# Reading a Nanobody's Interface with a Phage Tail Assembly Protein

The target is a phage tail assembly protein from the FCB group, possibly a single domain of it. Its binding site combines helical surface with neighboring loops.

Target: MEYTLIKPVTKSNGEEIKTVEIRESFTGRDVRTVCNSKGEGDAQVKLVVCATGFSDTFVDNMDARDVNAISKMVKPFFSVGEN

Starting nanobody: QVQLQESGGGLEQPGGSLRLSCATSGVTDIIIALGWYRQAPGKQRELVATFFMEVIKDYADFVEGRFTISRDNAKNTVYLQMNGLRPEDTAVYYCHAALFDERTNRRSYYWGQGTQVTVSS

Computed backbone of the complex, before any changes:
Amino acid sequence: MEYTLIKPVTKSNGEEIKTVEIRESFTGRDVRTVCNSKGEGDAQVKLVVCATGFSDTFVDNMDARDVNAISKMVKPFFSVGEN
Amino acid sequence: QVQLQESGGGLEQPGGSLRLSCATSGVTDIIIALGWYRQAPGKQRELVATFFMEVIKDYADFVEGRFTISRDNAKNTVYLQMNGLRPEDTAVYYCHAALFDERTNRRSYYWGQGTQVTVSS
């Protein structure tokens, strides 16, 4: 699925990112990555990293409203489903 | 064996308050999500509030700040404090857990039996 950033982000190469593709399917490794978080802020960053493929540093510089929105969109894909 | 047992439901007036409890037992795997869903007659079950990865509180938009999720780790219990109750909050409220087994990389999902909340007009 696609998400439009509230605040576009500029990559180091000058490219402006206005929309991001959000993953809808996550592996056990993705769950393990988020489970190894060290508090709420770290967990949200790792969740967005898993969802977008962006680096931790890139996510650290995103607008908090965008981080929160993406986190809310993808949490159900981790917590509801078949074994 | 994982068990989730809800309590604290009941009949309340609009504007009233209730506190739901979910006692958990047998949880040895990592908790992905632990919280509350509800189902009104003729509607699909919907998220109300959950702890995600034990640290992030997540609320449905319809909660509008009226409900608060909390937990007591010593009692293995998660709570839903419901304030400002409205007739549309009438539903069966279910405790839900999503767990992760690190050895198999598999997820498992558990539901309680539900507790009825009725808000009269």

Every structure and outcome here is computed, and none is measured. Numbering runs sequentially along each chain, without an antibody scheme. Each step swaps residues in the template, the best binder so far.

## Step 1

Problem: What follows from p.Ile56Pro in CDR2 and p.Ser108Gly in CDR3?

Solution: Predicted affinity holds about level, and the template stays. Proline gives up isoleucine's packing against target Ala43, Gln44 and Lys75, but keeps Glu40 and gains a backbone hydrogen bond to Lys75, which may compensate. Binder Ser108 has little contact to lose.

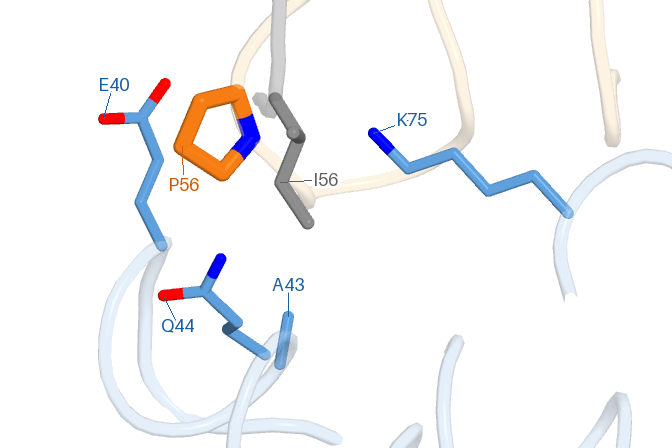
The swap p.Ile56Pro, old side chain gray and new orange, with target Glu40, Ala43, Gln44 and Lys75 in blue. Here and below, any dashes link polar atoms that lie close in one sampled model; some don't hold up in repeat predictions, and the text doesn't count them.

## Step 2

Problem: How does p.Phe52Trp in CDR2 fare with p.Arg107His in CDR3?

Solution: Computed binding goes down sharply, so both are dropped. In the template, Phe52 rests against target Leu47, Lys75 and Phe78, while Arg107 hydrogen-bonds to the target backbone at Phe26, Phe77 and Phe78. The variant cannot be placed reliably. Tryptophan may crowd its site, or histidine may lack reach.

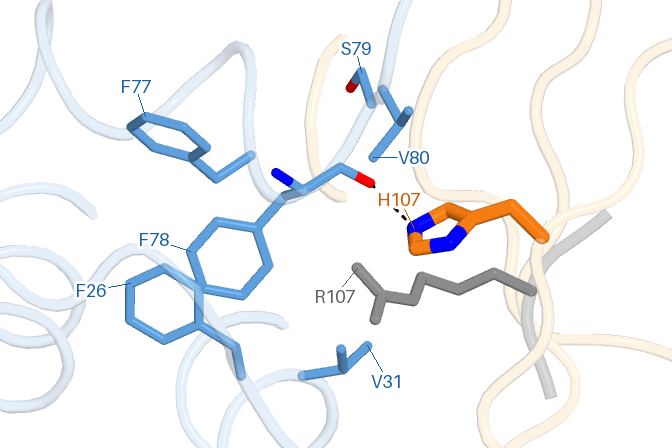
The swap p.Arg107His near target Phe26, Phe77 and Phe78.

## Step 3

Problem: What does p.Phe100Ile do in CDR3?

Solution: Predicted affinity rises, and this becomes the template. Isoleucine keeps the ring's contacts with target Gly28 and Val31 but releases Arg32. Binder Met53 now reaches target Val31 and Phe78, and binder Ile30 shifts from target Cys35 to Val31. A smaller hydrophobe may let the loops settle differently.

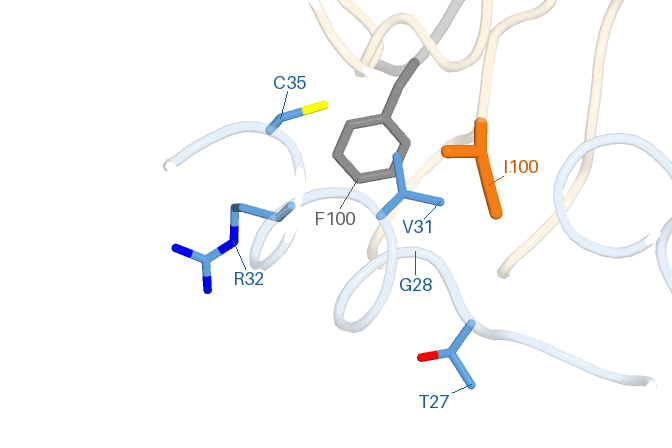
The swap p.Phe100Ile beside target Gly28, Val31 and Arg32.

## Step 4

Problem: What comes of p.Ile32Val in CDR1 plus p.Met53Gly in CDR2?

Solution: The pair is far inferior by the score and is discarded. Binder Ile32 and Met53 both cover target Val31 and Phe78, with methionine extending to Val34 and Cys35. Trimming them probably uncovers this hydrophobic patch, though no dependable model of the variant emerges.

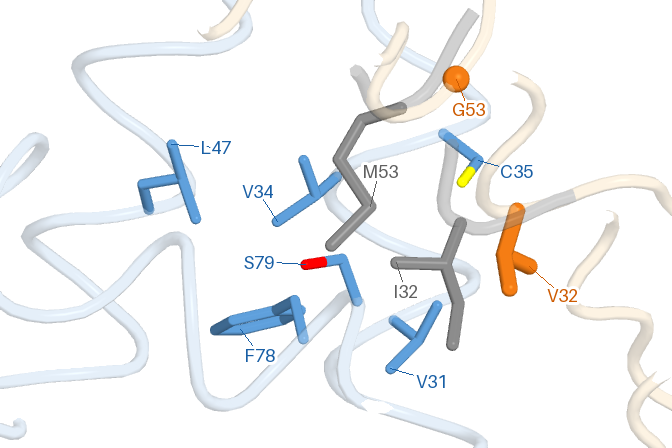
The swaps p.Ile32Val and p.Met53Gly with target Val31, Val34, Cys35 and Phe78.

## Step 5

Problem: How does CDR2 respond to p.Phe52Val and p.Lys57Pro?

Solution: Predicted affinity falls steeply, leaving the binding geometry uncertain and the template unchanged. Valine may be too short to replace the ring against target Leu47 and Phe78. Proline, lacking an amide hydrogen, could also disrupt binder Lys57's backbone hydrogen bond to target Glu40.

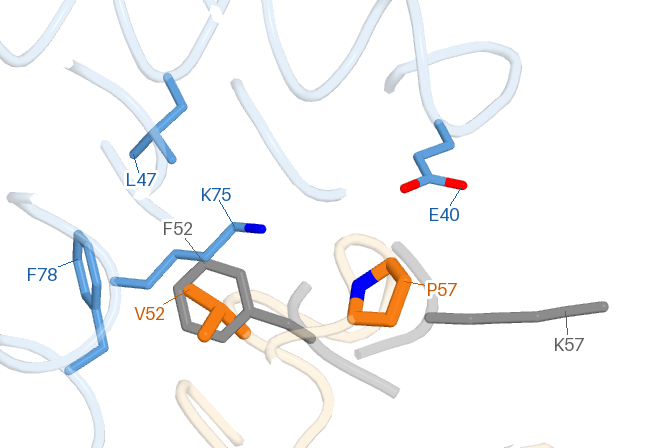
The swaps p.Phe52Val and p.Lys57Pro with target Glu40, Leu47, Lys75 and Phe78.

## Step 6

Problem: What about p.Asp58Arg in CDR2 with p.Ile100Val in CDR3?

Solution: This is computed to be highly unfavorable and is not kept. Binder Asp58 forms a salt bridge with target Lys75, which arginine might repel, while valine offers less surface to target Gly28 and Val31. Without a trustworthy complex, both explanations remain guesses.

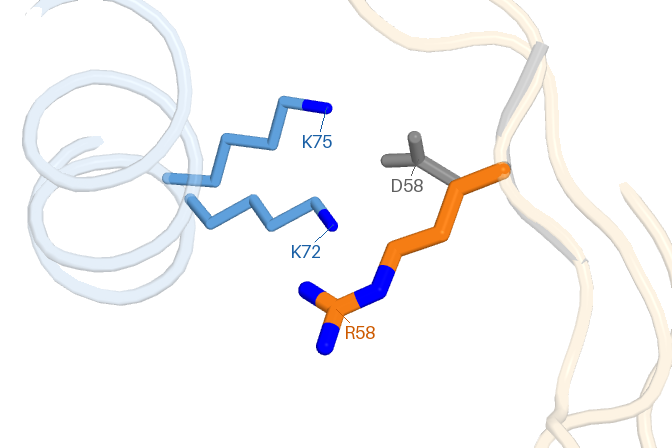
The swap p.Asp58Arg, overlaid on the template's pose, near target Lys72 and Lys75.

## Step 7

Problem: Where do p.Phe52Leu and p.Asp58Met, both in CDR2, lead?

Solution: Computed binding goes down, so the template stands. Leucine retains target Lys75 but loses Leu47 and Phe78. Methionine also lies against that lysine, yet cannot make aspartate's salt bridge. Either loss could be responsible.

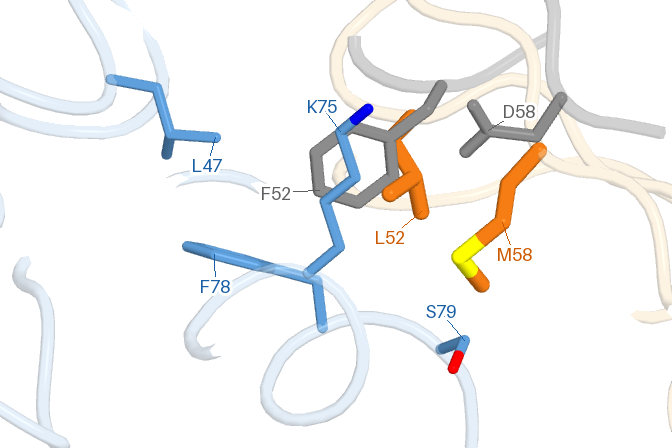
The swaps p.Phe52Leu and p.Asp58Met beside target Leu47, Lys75 and Phe78.

## Step 8

Problem: What is the effect of p.Arg107Phe alone in CDR3?

Solution: It is inferior by the score and is set aside. The ring packs against target Phe26, Thr27, Val31 and Phe78, but arginine's hydrogen bonds to the backbone of Phe26 and Phe78 vanish. The new packing apparently does not repay those bonds.

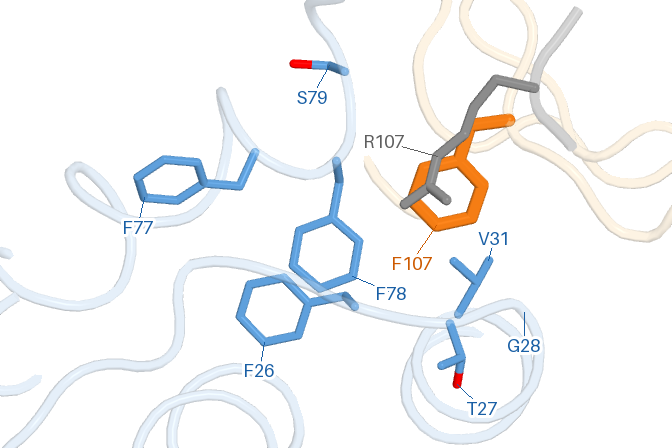
The swap p.Arg107Phe among target Phe26, Thr27, Val31 and Phe78.

## Step 9

Problem: What happens with p.Val55His and p.Lys57Arg in CDR2?

Solution: Computed binding goes up, and both enter the template. Where valine meets only target Gly39, histidine also contacts Ala43 and hydrogen-bonds to the backbone of Cys35 and Ser37. Arginine keeps lysine's backbone bond to target Glu40 and adds a salt bridge. Both plausibly help, but their shares cannot be separated.

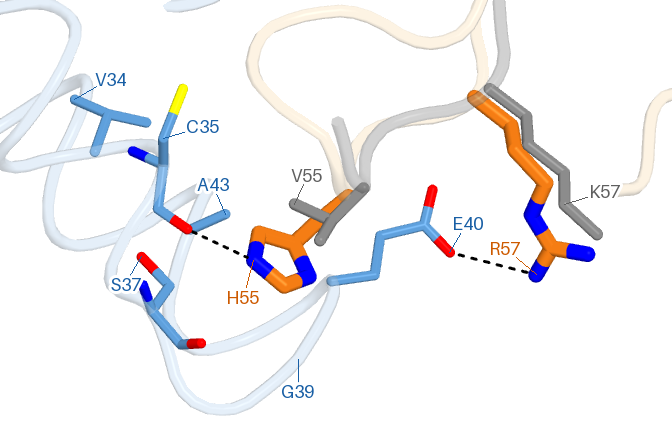
The swaps p.Val55His and p.Lys57Arg with target Cys35, Ser37, Gly39, Glu40 and Ala43.

## Step 10

Problem: What does shortening an acid, p.Glu102Asp, do in CDR3?

Solution: Predicted affinity scarcely moves, and the template keeps glutamate. Aspartate loses packing against target Arg29 and Arg32 but preserves the Gly28 contact and the Arg32 salt bridge. Charge may matter more here than length.

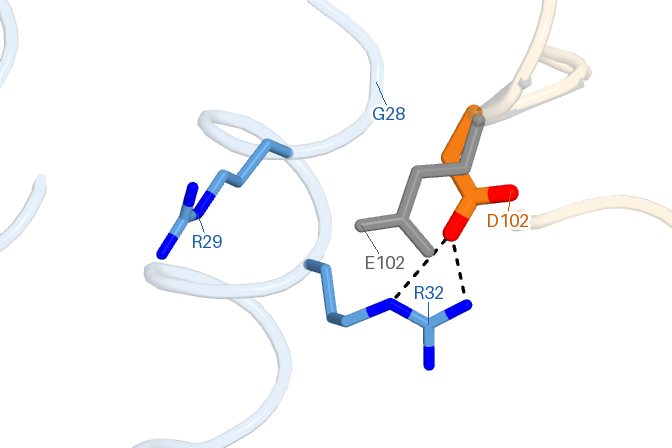
The swap p.Glu102Asp near target Gly28, Arg29 and Arg32.

## Step 11

Problem: How does CDR1 take p.Ile31Pro?

Solution: Computed binding is essentially unchanged, so the template remains. Both residues only graze target Val31 and Cys35, suggesting that this position contributes little directly.

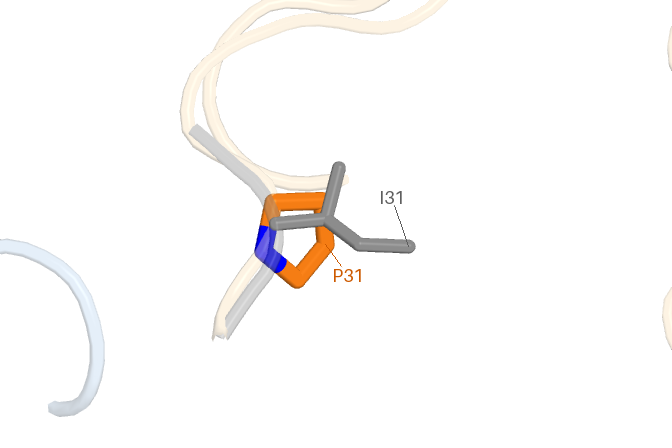
The swap p.Ile31Pro, with no target residue close enough to draw.

## Step 12

Problem: What results from p.His55Gln in CDR2 and p.Arg107Ser in CDR3?

Solution: Predicted affinity falls, and neither is adopted. Glutamine touches target Gly39 and Ala43 but lacks histidine's bonds to Cys35 and Ser37. Short serine forfeits arginine's bonds to target Phe26 and Phe78. Loosening these holds on the target backbone probably explains the decline.

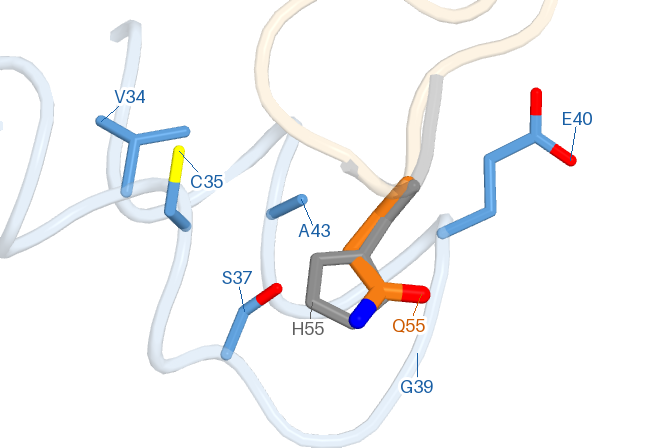
The swap p.His55Gln beside target Cys35, Ser37, Gly39 and Ala43.

## Step 13

Problem: How do p.Ile56Ser and p.Asp58Gly play out in CDR2?

Solution: They are computed to be strongly unfavorable, and the template holds. The swaps remove the side chains that pack against target Ala43 and pair with target Lys75. Glycine may also slacken the loop, though the variant's placement is too uncertain to tell.

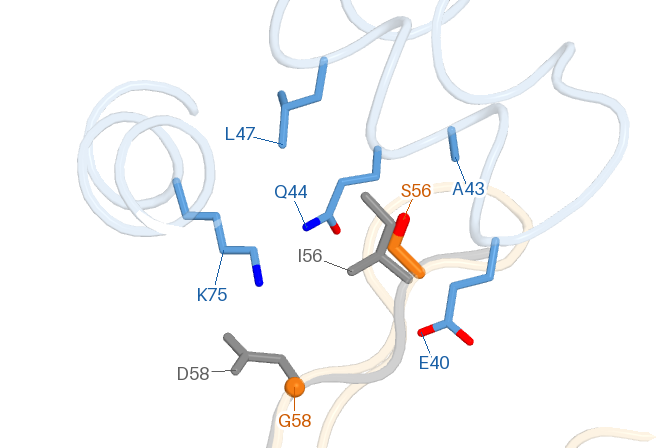
The swaps p.Ile56Ser and p.Asp58Gly, overlaid on the template's pose, near target Ala43, Gln44 and Lys75.

## Step 14

Problem: What do p.Glu102Leu and p.Asn105Tyr bring to CDR3?

Solution: The variant is inferior by the score and goes no further. Leucine packs against target Gly28, Val31 and Arg32 but cannot replace glutamate's salt bridge. Tyrosine loses asparagine's contact with target Thr27 and its hydrogen bond to the Gly28 backbone, merely brushing nearby hydrophobes. This edge seems to prefer polar partners.

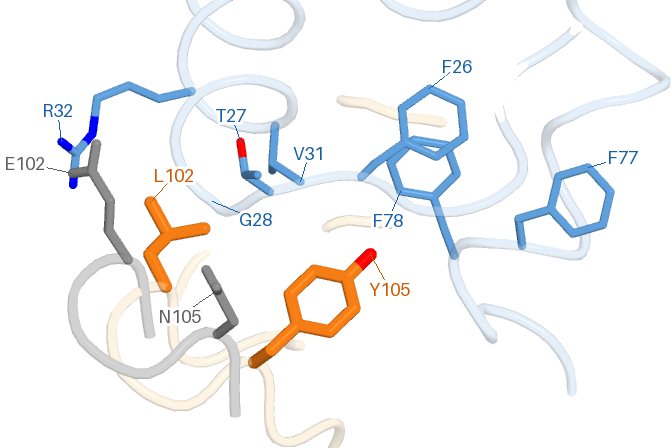
The swaps p.Glu102Leu and p.Asn105Tyr with target Thr27, Gly28, Val31 and Arg32.

## Step 15

Problem: Which way do p.Phe52Met and p.Asp58Thr in CDR2 move the design?

Solution: Computed binding goes down, and the pair is left out. Methionine keeps target Lys75 and Phe78 but misses Leu47, while neutral threonine surrenders the Lys75 salt bridge. Binder Arg107 also loses its bonds to the target backbone, so several causes are possible.

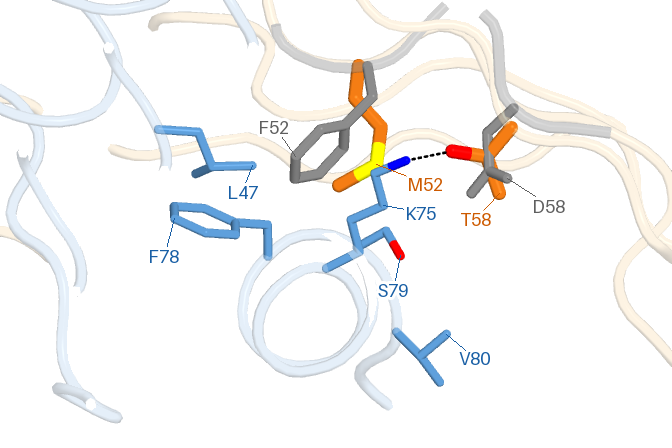
The swaps p.Phe52Met and p.Asp58Thr near target Leu47, Lys75 and Phe78.

## Step 16

Problem: What does p.Ile100Glu do in CDR3?

Solution: Predicted affinity falls a long way, so isoleucine stays. It packs against target Gly28 and Val31, which glutamate hardly reaches. A carboxylate is costly to strip of water, and this nonpolar spot probably offers nothing in return.

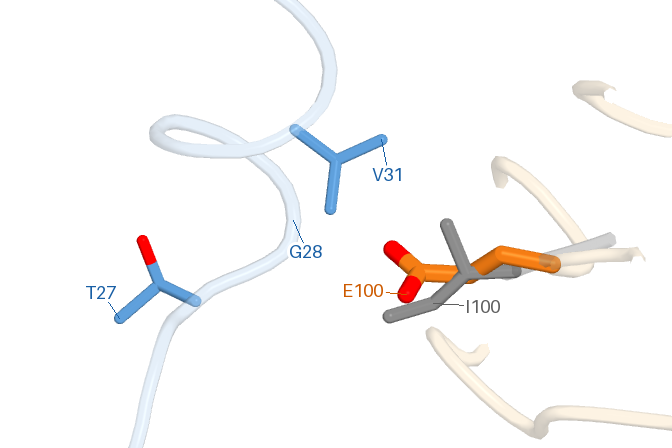
The swap p.Ile100Glu beside target Thr27, Gly28 and Val31.

## Step 17

Problem: How does p.Asp58Pro fare alone in CDR2?

Solution: It is far inferior by the score and is rejected. No convincing complex emerges. Proline removes the charge that pairs with target Lys75 and also constrains the backbone, so the salt bridge may be only part of the cost.

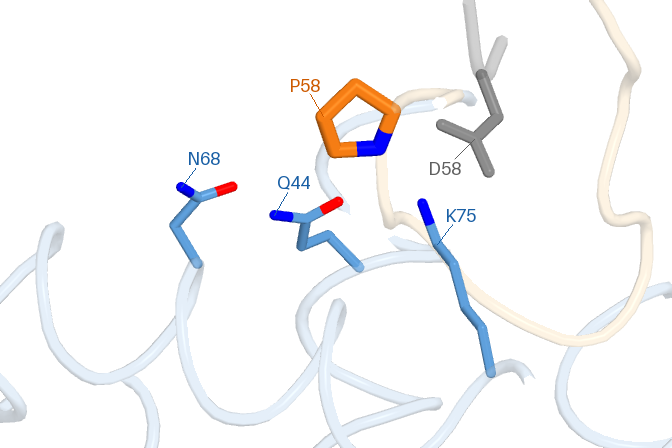
The swap p.Asp58Pro, overlaid on the template's pose, with target Gln44, Asn68 and Lys75.

## Step 18

Problem: What does p.Phe52Met do by itself in CDR2?

Solution: The swap is computed to be unfavorable, and phenylalanine remains. Methionine again touches target Lys75 and Phe78 without Leu47, and binder Arg107 trades its bond to target Phe26 for one to Phe77. A flexible chain apparently fills this site less well than the phenyl ring.

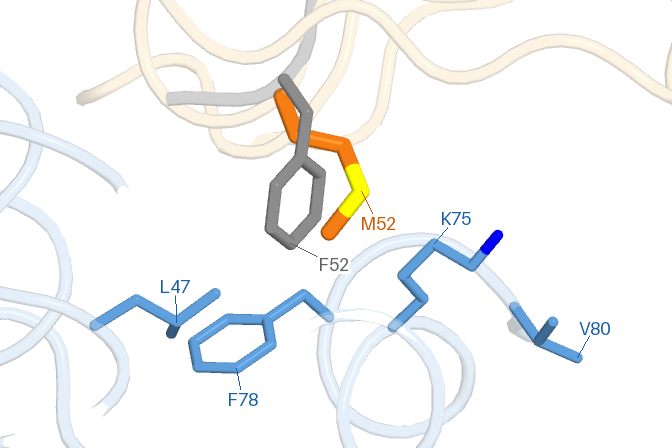
The swap p.Phe52Met among target Leu47, Lys75, Phe78 and Val80.

## Step 19

Problem: What follows from p.Ala33Thr in CDR1 and p.Met53Leu in CDR2?

Solution: Predicted affinity rises, and both join the template. Leucine keeps target Val31, Val34 and Phe78 while exchanging Cys35 for Leu47, perhaps a snugger hydrophobic fit. Threonine skims target Lys75 and Ser79, where alanine has no steady contact, and binder Thr50 gains a hydrogen bond to that lysine. Neither swap can claim the gain alone.

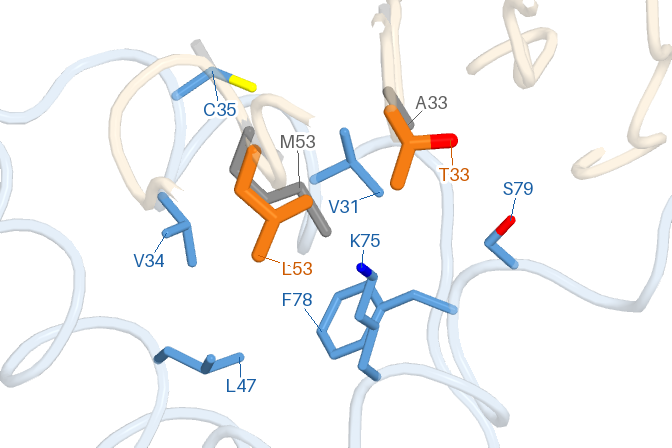
The swaps p.Met53Leu and p.Ala33Thr with target Val31, Val34, Leu47, Lys75 and Phe78.

## What this target wants

The best design overall carries p.Ala33Thr, p.Met53Leu, p.Val55His, p.Lys57Arg and p.Phe100Ile. Its interface is confidently modelled, and its predicted affinity is far above that of the start.

Final nanobody: QVQLQESGGGLEQPGGSLRLSCATSGVTDIIITLGWYRQAPGKQRELVATFFLEHIRDYADFVEGRFTISRDNAKNTVYLQMNGLRPEDTAVYYCHAALIDERTNRRSYYWGQGTQVTVSS

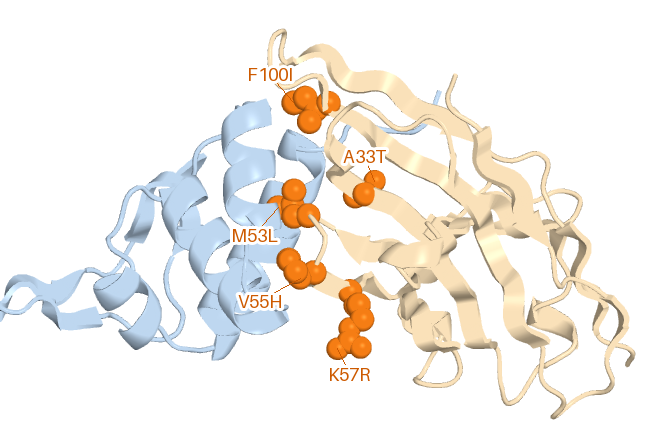
The final complex, target pale blue and binder pale orange, with side chains that differ from the start as orange spheres.

The predictions favor a hydrophobic center, with binder Ile32, Phe52, Leu53 and Ile100 together covering target Val31, Val34, Leu47 and Phe78. Shape counts: phenylalanine is preferred at position 52, but isoleucine outdoes it at 100.

Around that center, they favor hydrogen bonds to the target backbone, from binder Arg107 and probably His55 and Asn105. They also appear to favor complementary charges, with binder Arg57, Asp58 and an acid at 102 facing target Glu40, Lys75 and Arg32 respectively, though much of that evidence comes from paired swaps.

They argue against an acid at binder position 100, proline at 58, and trading Arg107's hydrogen bonds for aromatic packing. Less directly, they discourage shrinking the central hydrophobes at 32, 52 and 53 or removing the surrounding salt bridges.